# Side chains at the interface of a minibinder and a DUF222 protein

The target was a DUF222 domain-containing protein from the bacterial family Streptomycetaceae, and the sequence used here may represent just one domain of it.

Target sequence: MNLTEALDKAVAALKAPLEPTDREQGWTDDLRREIQEEISVHRSALRRHGPWLASYVRPRLGEWMAREGVQPGRLHAVVMDAQTRLADARA

The binding site was mostly helical. At one end lay the target's charged Arg33, Glu37 and Glu38, followed by a middle stretch around Val41, His42 and Ala45. Beyond Arg48 and His49 came a hydrophobic patch of Trp52, Leu53 and Tyr56, then a loop carrying Val57 and Arg58. The binder was a helical miniprotein of 86 residues that faced this site with its second and third helices.

Starting binder sequence: SPLLRQVAALLRRLRRASSSSQMKSVFDELDGVLDKANEMRKSIMAGGGRDQGAKAELPRLVNAVLEARLAVFKSLLKLAEAEAAQ

A model of the two together, with the target as the first chain:
């Protein structure tokens, strides 16, 4: 899965209503919205200015989810895939 | 550095902005700065590393622009929330 696909998947997953298992894993409506918004702002910059920008987009999403107490699971995995692809593009 | 000063000025303008139009204008100008950053990147790649100042400035500039874009986005959200509460 390429960077564009991973970012699109993460935004789509975070826009959907939280399921009970997501809430059990620590997700809140505020948290999903904030992470979705940050991914969306970076995605729009990459779309407009090109993939060269990926070297500068910081992969802070895992640290953010850990700070909020989010457990591994469906949404955590989708967000981490996006962060991994951003980090790979920086290499 | 003129581009970093431009980003700082845009952030000051954002703090004074009270409408979505004013905030979106800041967003558009930040995109223009990022276009200039890409021109700087291309010049560095073509120049074979002769421009050490630009090499150091480019990461700082791009990161400043990305942070400013997020700040604009958050300001637009605050405005939308305030208008909904009215």
């Amino acid at each position: 899965m390429n960077l564009t696909e991973a970012l699109d998947k993460a935004v789509a997953a975070l826009k959907a209503p939280l399921e009970p298992t997501d809430r059990e894993q620590g997700w809140t409506d505020d948290l999903r919205r904030e992470i979705q918004e940050e991914i969306s702002v970076h995605r729009s910059a990459l779309r407009r200015h090109g993939p060269w920008l990926a070297s500068y987009v910081r992969p802070r999403l895992g640290e953010w989810m850990a700070r909020e107490g989010v457990q591994p699971g469906r949404l955590h995995a989708v967000v981490m895939d996006a962060q991994t692809r951003l980090a790979d593009a920086r290499a | 550095s003129p581009l970093l000063r431009q980003v700082a000025a845009l952030l000051r303008r954002l703090r004074r902005a009270s409408s979505s139009s004013q905030m979106k204008s800041v967003f558009d100008e930040l995109d223009g700065v990022l276009d200039k950053a890409n021109e700087m990147r291309k010049s560095i790649m073509a120049g074979g590393g002769r421009d050490q100042g630009a090499k150091a400035e480019l990461p700082r500039l791009v990161n400043a622009v990305l942070e400013a874009r997020l700040a604009v986005f958050k300001s637009l959200l605050k405005l939308a929330e305030a208008e909904a509460a009215q």

All structures and outcomes here were computed rather than measured, so every statement about binding is a prediction from a modeled interface. Each mutant was made from the best design so far, called the reference, and compared with it.

## The charged edges

The first mutant changed binder Asp35 to Asn and Leu77 to Tyr, and it came out level with the starting design in the prediction. On helix 2, Asn35 kept the hydrogen bond to target His49 but gave up the aspartate's salt bridge to Arg48. On helix 3, Leu77 had rested against target Glu37, whereas the tyrosine lay against Arg33 and hydrogen-bonded to it. The two mutations may have mattered little or offset each other, and neither was kept.

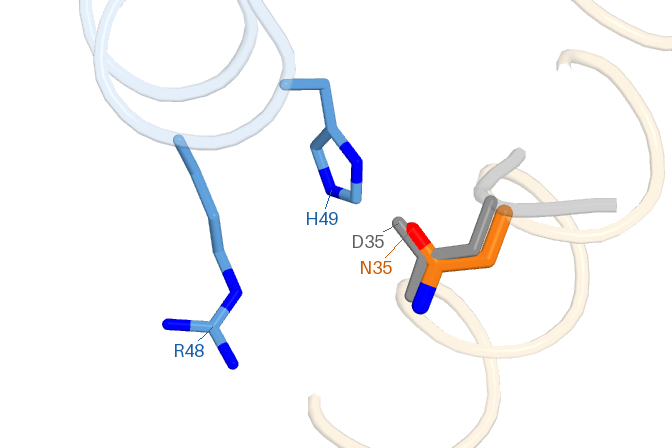
Binder Asp35 to Asn, with the old side chain in gray, the new one in orange, and target Arg48 and His49 in blue. Here and below, any dashes link polar atoms that lie close in one sampled model; the discussion ignores those that don't recur across predictions.

Changing binder Leu77 to Arg put the design ahead in the prediction. Like the leucine, the arginine touched target Glu37, but it also formed a salt bridge with it and reached target Arg33. That brought two positive charges close together, a cost the pairing with the glutamate apparently outweighed. This mutant became the reference.

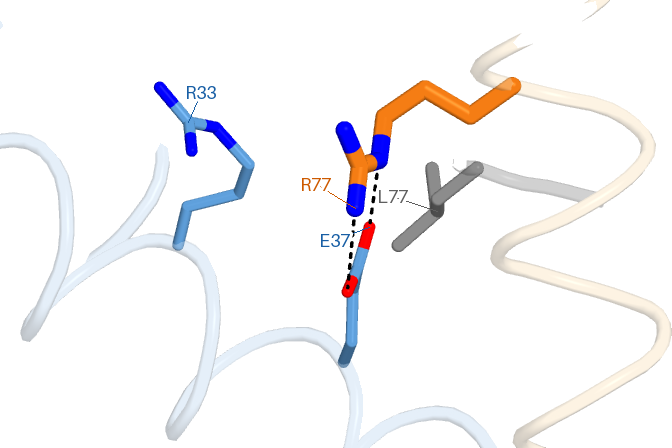
Binder Leu77 to Arg, beside target Arg33 and Glu37.

## The aromatic patch and the middle of the site

With binder Arg41 changed to Met, the mutant fell far behind in the prediction. The arginine, on helix 2, had lain against target Trp52, and its flat, charged tip is a natural partner for an aromatic ring. Methionine offers length without that charge. However, the mutant could not be placed reliably on the target, so there were no new contacts with which to check this explanation.

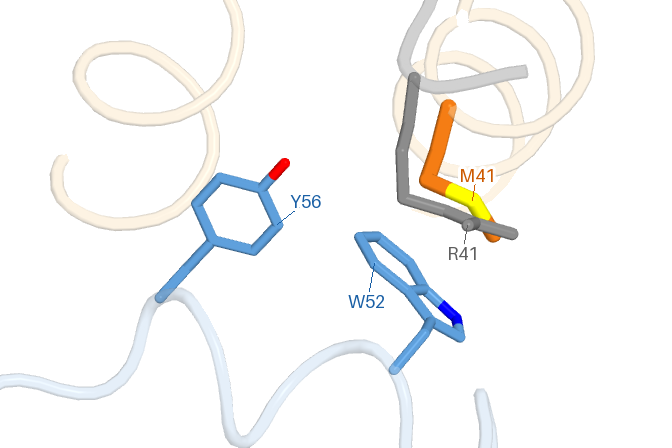
Binder Arg41 to Met, with target Trp52 and Tyr56.

Binder Leu66 to Tyr, on helix 3, came out behind the reference. The leucine had touched target Val41, while the tyrosine spread across Val41, His42, Ala45, Leu53 and Val57. Touching more of the target did not improve predicted binding, perhaps because a rigid ring with a polar hydroxyl fitted this space less comfortably than leucine.

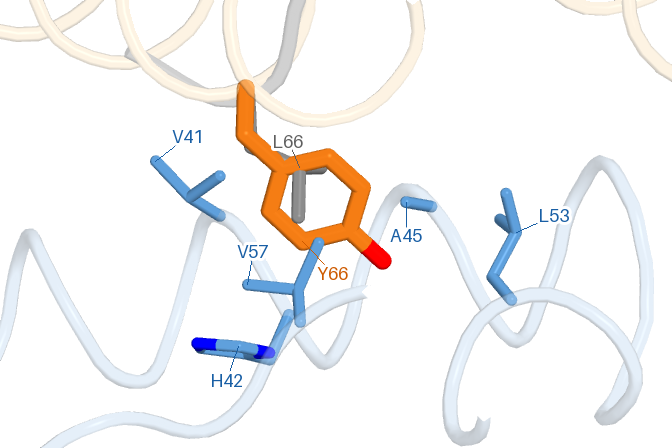
Binder Leu66 to Tyr, among target Val41, His42, Ala45, Leu53 and Val57.

At the same binder position, Leu66 to Ser finished far behind. The short, polar serine only grazed target Val41, where leucine had made a hydrophobic contact. Together with the tyrosine result, this suggested a preference for a medium-sized nonpolar side chain, and Leu66 stayed.

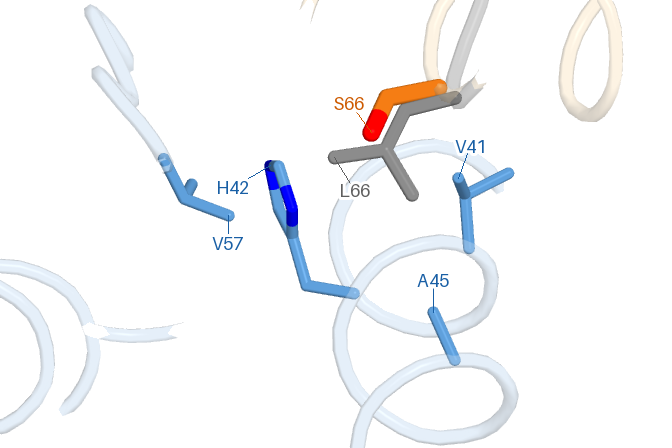
Binder Leu66 to Ser, with target Val41, His42, Ala45 and Val57.

A double mutant, binder Asn38 to Leu and Phe73 to Asn, trailed by a wide margin in the prediction. Leu38 still met target Trp52, but Asn73 hardly reached target Val41, whereas the phenylalanine had covered both Ser40 and Val41. The hydrogen bond from binder Asp35 to target His49 also disappeared, as did the contact between binder Arg69 and target Ala45. Lost hydrophobic cover was a plausible cause, although the pair left each mutation's share unknown.

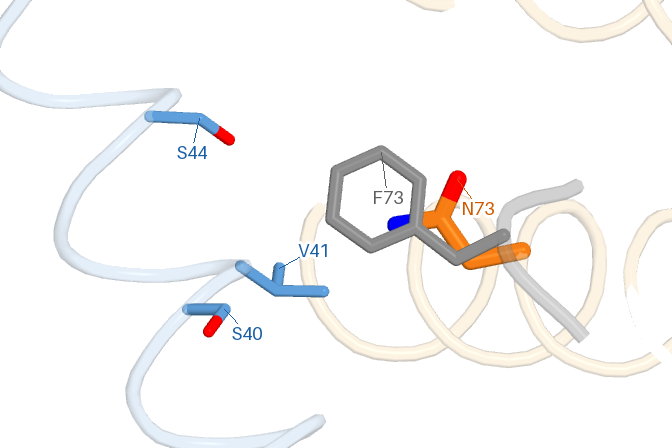
Binder Phe73 to Asn, facing target Ser40, Val41 and Ser44.

Mutating binder Val62 to Phe left the design far behind the reference. From helix 3, the valine had nestled among target Trp52, Leu53 and Tyr56. With phenylalanine, the prediction gave no trustworthy arrangement of the complex. The ring may simply have been too large for a space that valine already filled.

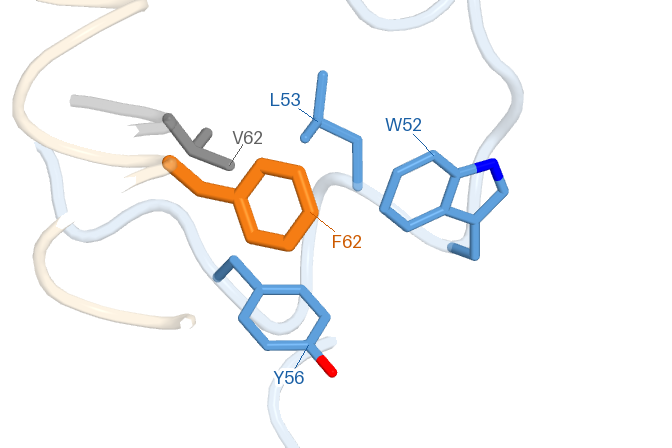
Binder Val62 to Phe, with target Trp52, Leu53 and Tyr56.

## Along the third helix

Binder Arg77 to Asn came out behind in the prediction. The asparagine hydrogen-bonded to target Glu37, but the salt bridge was gone, along with the arginine's close contact with target Arg33 and Glu37. Relief from the nearby like charge evidently did not compensate, which suggested that length and positive charge were useful here.

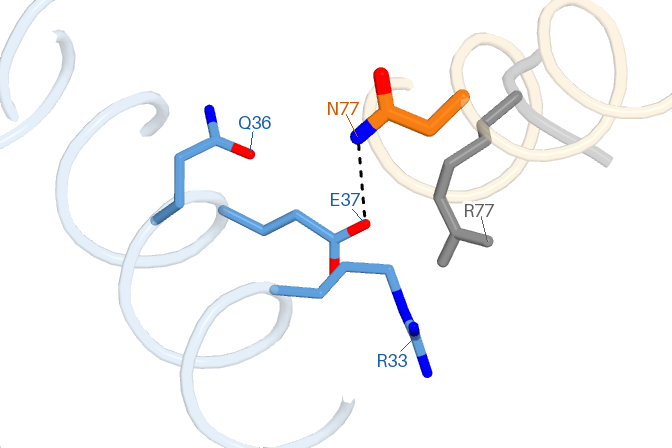
Binder Arg77 to Asn, near target Arg33, Gln36 and Glu37.

Swapping binder Leu58 to Ile made no real difference to the prediction. Both side chains leaned against target Tyr56, and they share the same size and hydrophobic character. The contact seemed indifferent to where the side chain branched, and the reference kept its leucine.

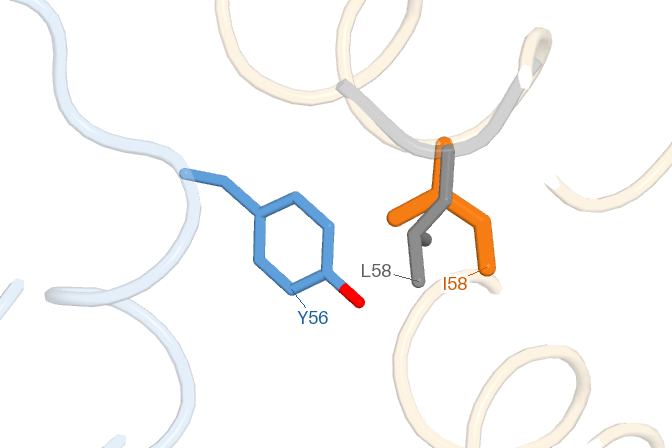
Binder Leu58 to Ile, next to target Tyr56.

When binder Arg69 was changed to Gly, the mutant dropped behind the reference. Arginine had hydrogen-bonded to target Ser44 and rested on Ala45, while glycine made only a glancing contact with target Val41. The lost interactions could have contributed, but glycine also tends to destabilize helices, so the cost may have arisen within the binder itself.

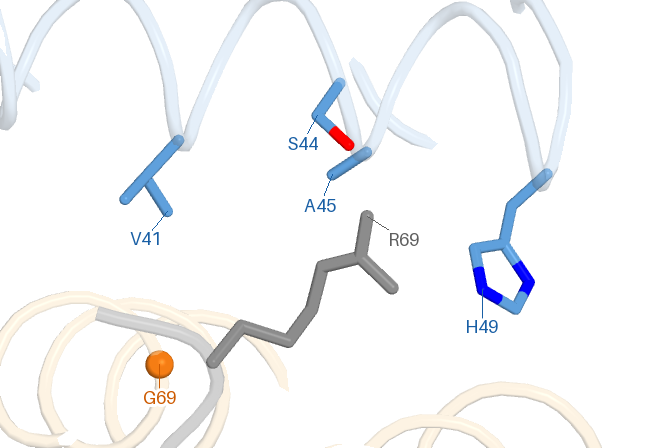
Binder Arg69 to Gly, with target Val41, Ser44, Ala45 and His49.

## The second helix against target His49 and Trp52

Binder Asn38 to Val landed far behind in the prediction. The valine kept the contact with target Trp52 and added one with His49. Meanwhile, binder Asp31 lost both its hydrogen bond and its packing with that histidine, and binder Leu66 lost contact with target Val41. A nonpolar replacement may have disturbed how the helix sat, a reading that also fitted the earlier double mutant containing Leu38.

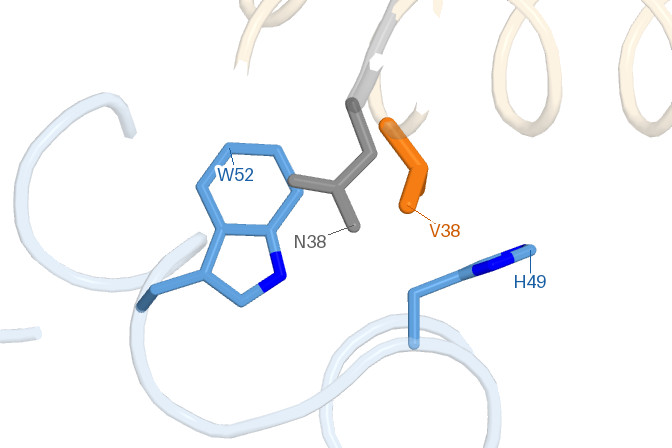
Binder Asn38 to Val, beside target His49 and Trp52.

One helical turn away, binder Leu34 to Met came out ahead in the prediction. In the reference, the leucine had touched target His49 and Leu53. Methionine held on to both and also reached Trp52, while binder Asp31 regained close contact with target Arg48. The flexible, unbranched side chain may have followed this surface a little more closely. The new reference carried both Met34 and Arg77.

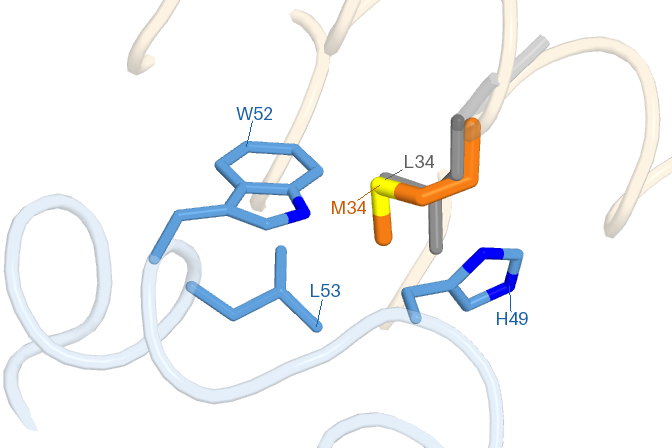
Binder Leu34 to Met, against target His49, Trp52 and Leu53.

## Across from target Val41 and Arg48

Binder Arg69 to Met ran about even with the new reference. The methionine gave up the hydrogen bond to target Ser44 and the contact with Ala45, and it only brushed Val41. Elsewhere, binder Asp31 lost its packing against target His49, and binder Asp35 its salt bridge to target Arg48. The mutation was not kept, but it implied that the arginine's contacts were dispensable and that glycine had probably suffered for another reason, such as its effect on the helix.

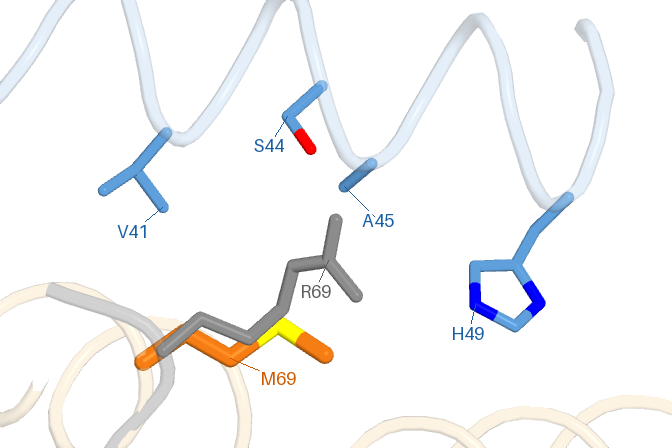
Binder Arg69 to Met, with target Val41, Ser44, Ala45 and His49.

Combining binder Arg69 to Asp with Phe73 to Val moved the design ahead in the prediction. Asp69 exchanged the contacts with target Ser44 and Ala45 for a salt bridge to Arg48. Val73 sat against target Glu37 and Val41, where the phenylalanine had met Ser40 and Val41. Contacts on binder helix 2 shifted too: Phe27 settled against target Arg48, Asp31 lost its packing there, and Asp35 lost its bonds to target Arg48 and His49.

An acid near the target's arginine made chemical sense, as did keeping a hydrophobic residue over its Val41. Neither mutation was tested alone, so the gain belonged to the pair, and both were carried into the reference.

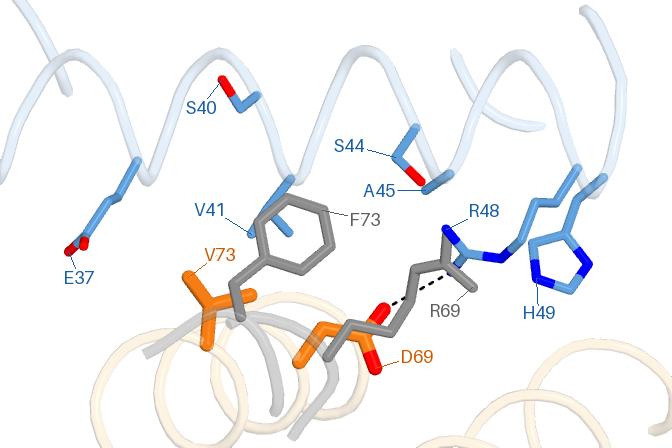
Binder Arg69 to Asp and Phe73 to Val, with target residues including Glu37, Val41, Ser44 and Arg48.

The next mutant paired binder Asp35 to Asn with Leu66 to Lys and came out far behind. Asn35 formed a hydrogen bond to target His49, which the aspartate now scarcely reached. Lys66 replaced the leucine's contact with target Val57 with a salt bridge to Glu38, a contact with His42 and a hydrogen bond to the backbone of Arg58, all on the target.

These favorable-looking contacts did not explain the result. One possibility was that drawing a charged lysine away from water cost more than its new bonds returned. That would agree with the other replacements of binder Leu66, though the accompanying mutation prevented a firm attribution.

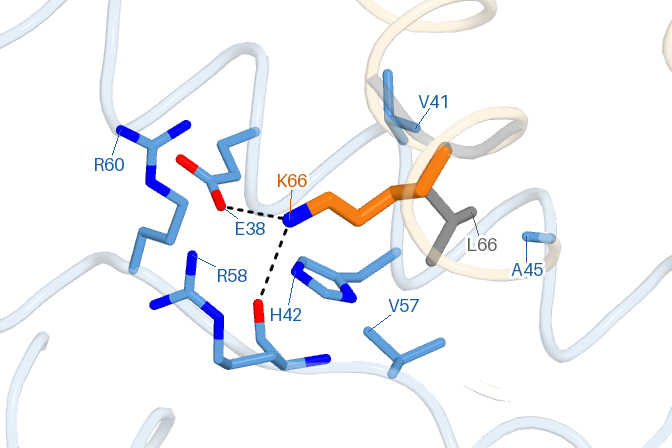
Binder Leu66 to Lys, with target residues including Glu38, His42, Val57 and Arg58.

## Around target Trp52, Leu53 and Tyr56

Changing binder Val62 to Tyr set the design far back in the prediction. The tyrosine touched target Trp52, Leu53 and Tyr56, just as valine had. Farther away, however, binder Phe27 parted from target Arg48, and binder Asp31 lost its hold on target His49. As with phenylalanine, excess bulk was the likely problem, here perhaps levering helix 2 away from its partners.

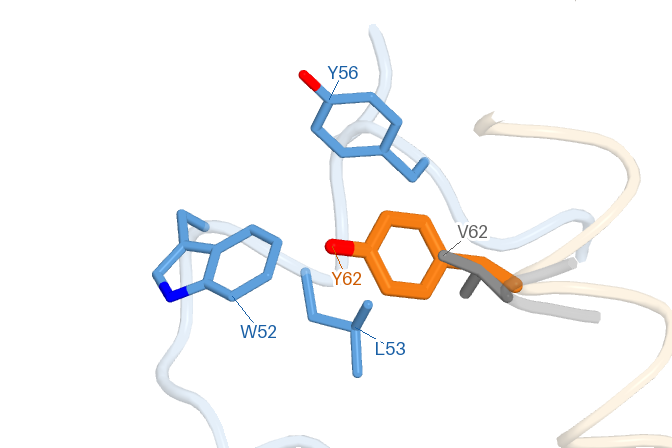
Binder Val62 to Tyr, among target Trp52, Leu53 and Tyr56.

Binder Pro59 to Ala finished level with the reference. Alanine met target Tyr56 as proline had, so the proline ring seemed unnecessary for this contact. With no predicted gain, the mutation was left out.

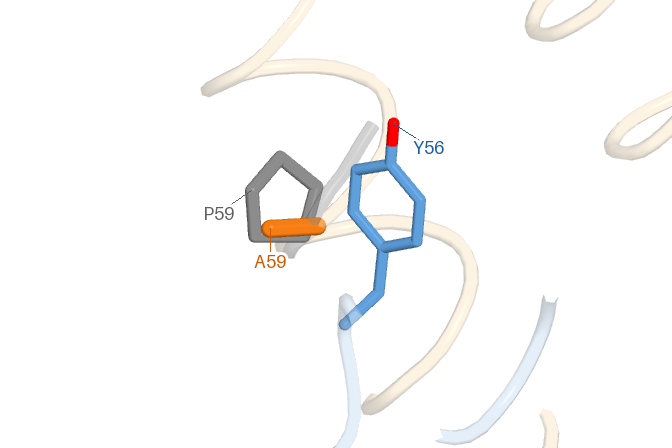
Binder Pro59 to Ala, next to target Tyr56.

Returning binder Met34 to Leu left the prediction essentially unchanged. Leucine kept the contacts with target His49 and Leu53 and lost the one with Trp52. Methionine's earlier advantage therefore did not reappear once the binder carried Asp69 and Val73, suggesting that it depended on the rest of the interface. The reference retained Met34.

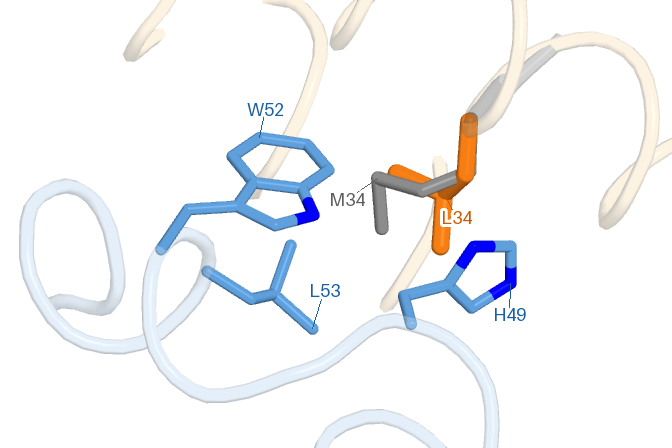
Binder Met34 to Leu, against target His49, Trp52 and Leu53.

## The whole interface

The best design overall carried Leu34 to Met, Arg69 to Asp, Phe73 to Val and Leu77 to Arg. It came out far ahead of the starting design in the prediction, and its interface was modeled with confidence.

Final binder sequence: SPLLRQVAALLRRLRRASSSSQMKSVFDELDGVMDKANEMRKSIMAGGGRDQGAKAELPRLVNAVLEADLAVVKSLRKLAEAEAAQ

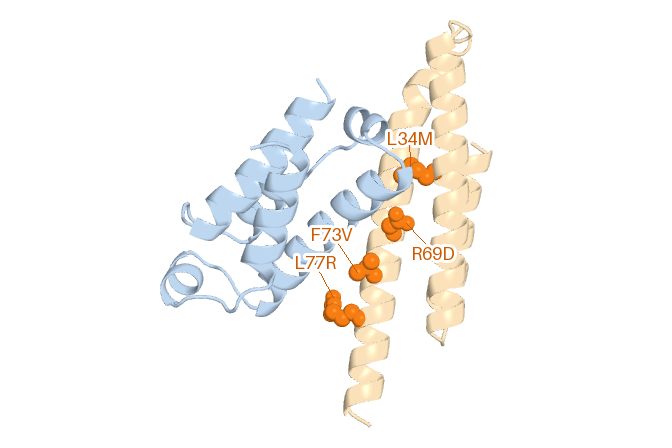
The final complex, with the target in pale blue, the binder in pale orange, and the side chains that differ from the start as orange spheres.

At the core of this site, the predictions favored nonpolar binder side chains of modest size: valine at 62 against target Trp52, Leu53 and Tyr56, leucine at 66, and methionine or leucine at 34. Beside target Trp52, they favored keeping binder Asn38 and Arg41. The binder positions flanking target Tyr56 were more tolerant, accepting leucine or isoleucine at 58 and proline or alanine at 59.

Around that core, the predictions favored complementary charges: binder Arg77 against target Glu37, and binder Asp69 against target Arg48, the latter tested only together with a valine at 73. Binder Phe27, Asp31, Asn63 and Leu70 also contributed contacts to the final model, but they were never varied.

The mutations to avoid, by these predictions, were aromatic rings at binder position 62, tyrosine or serine at 66, valine at 38, methionine at 41, glycine at 69 and a short, neutral asparagine at 77. Lysine at 66, leucine at 38 and asparagine at 73 were also suspect, though each appeared only in a double mutant. In the core especially, the predictions favored a side chain of suitable size and polarity over one that merely touched more of the target.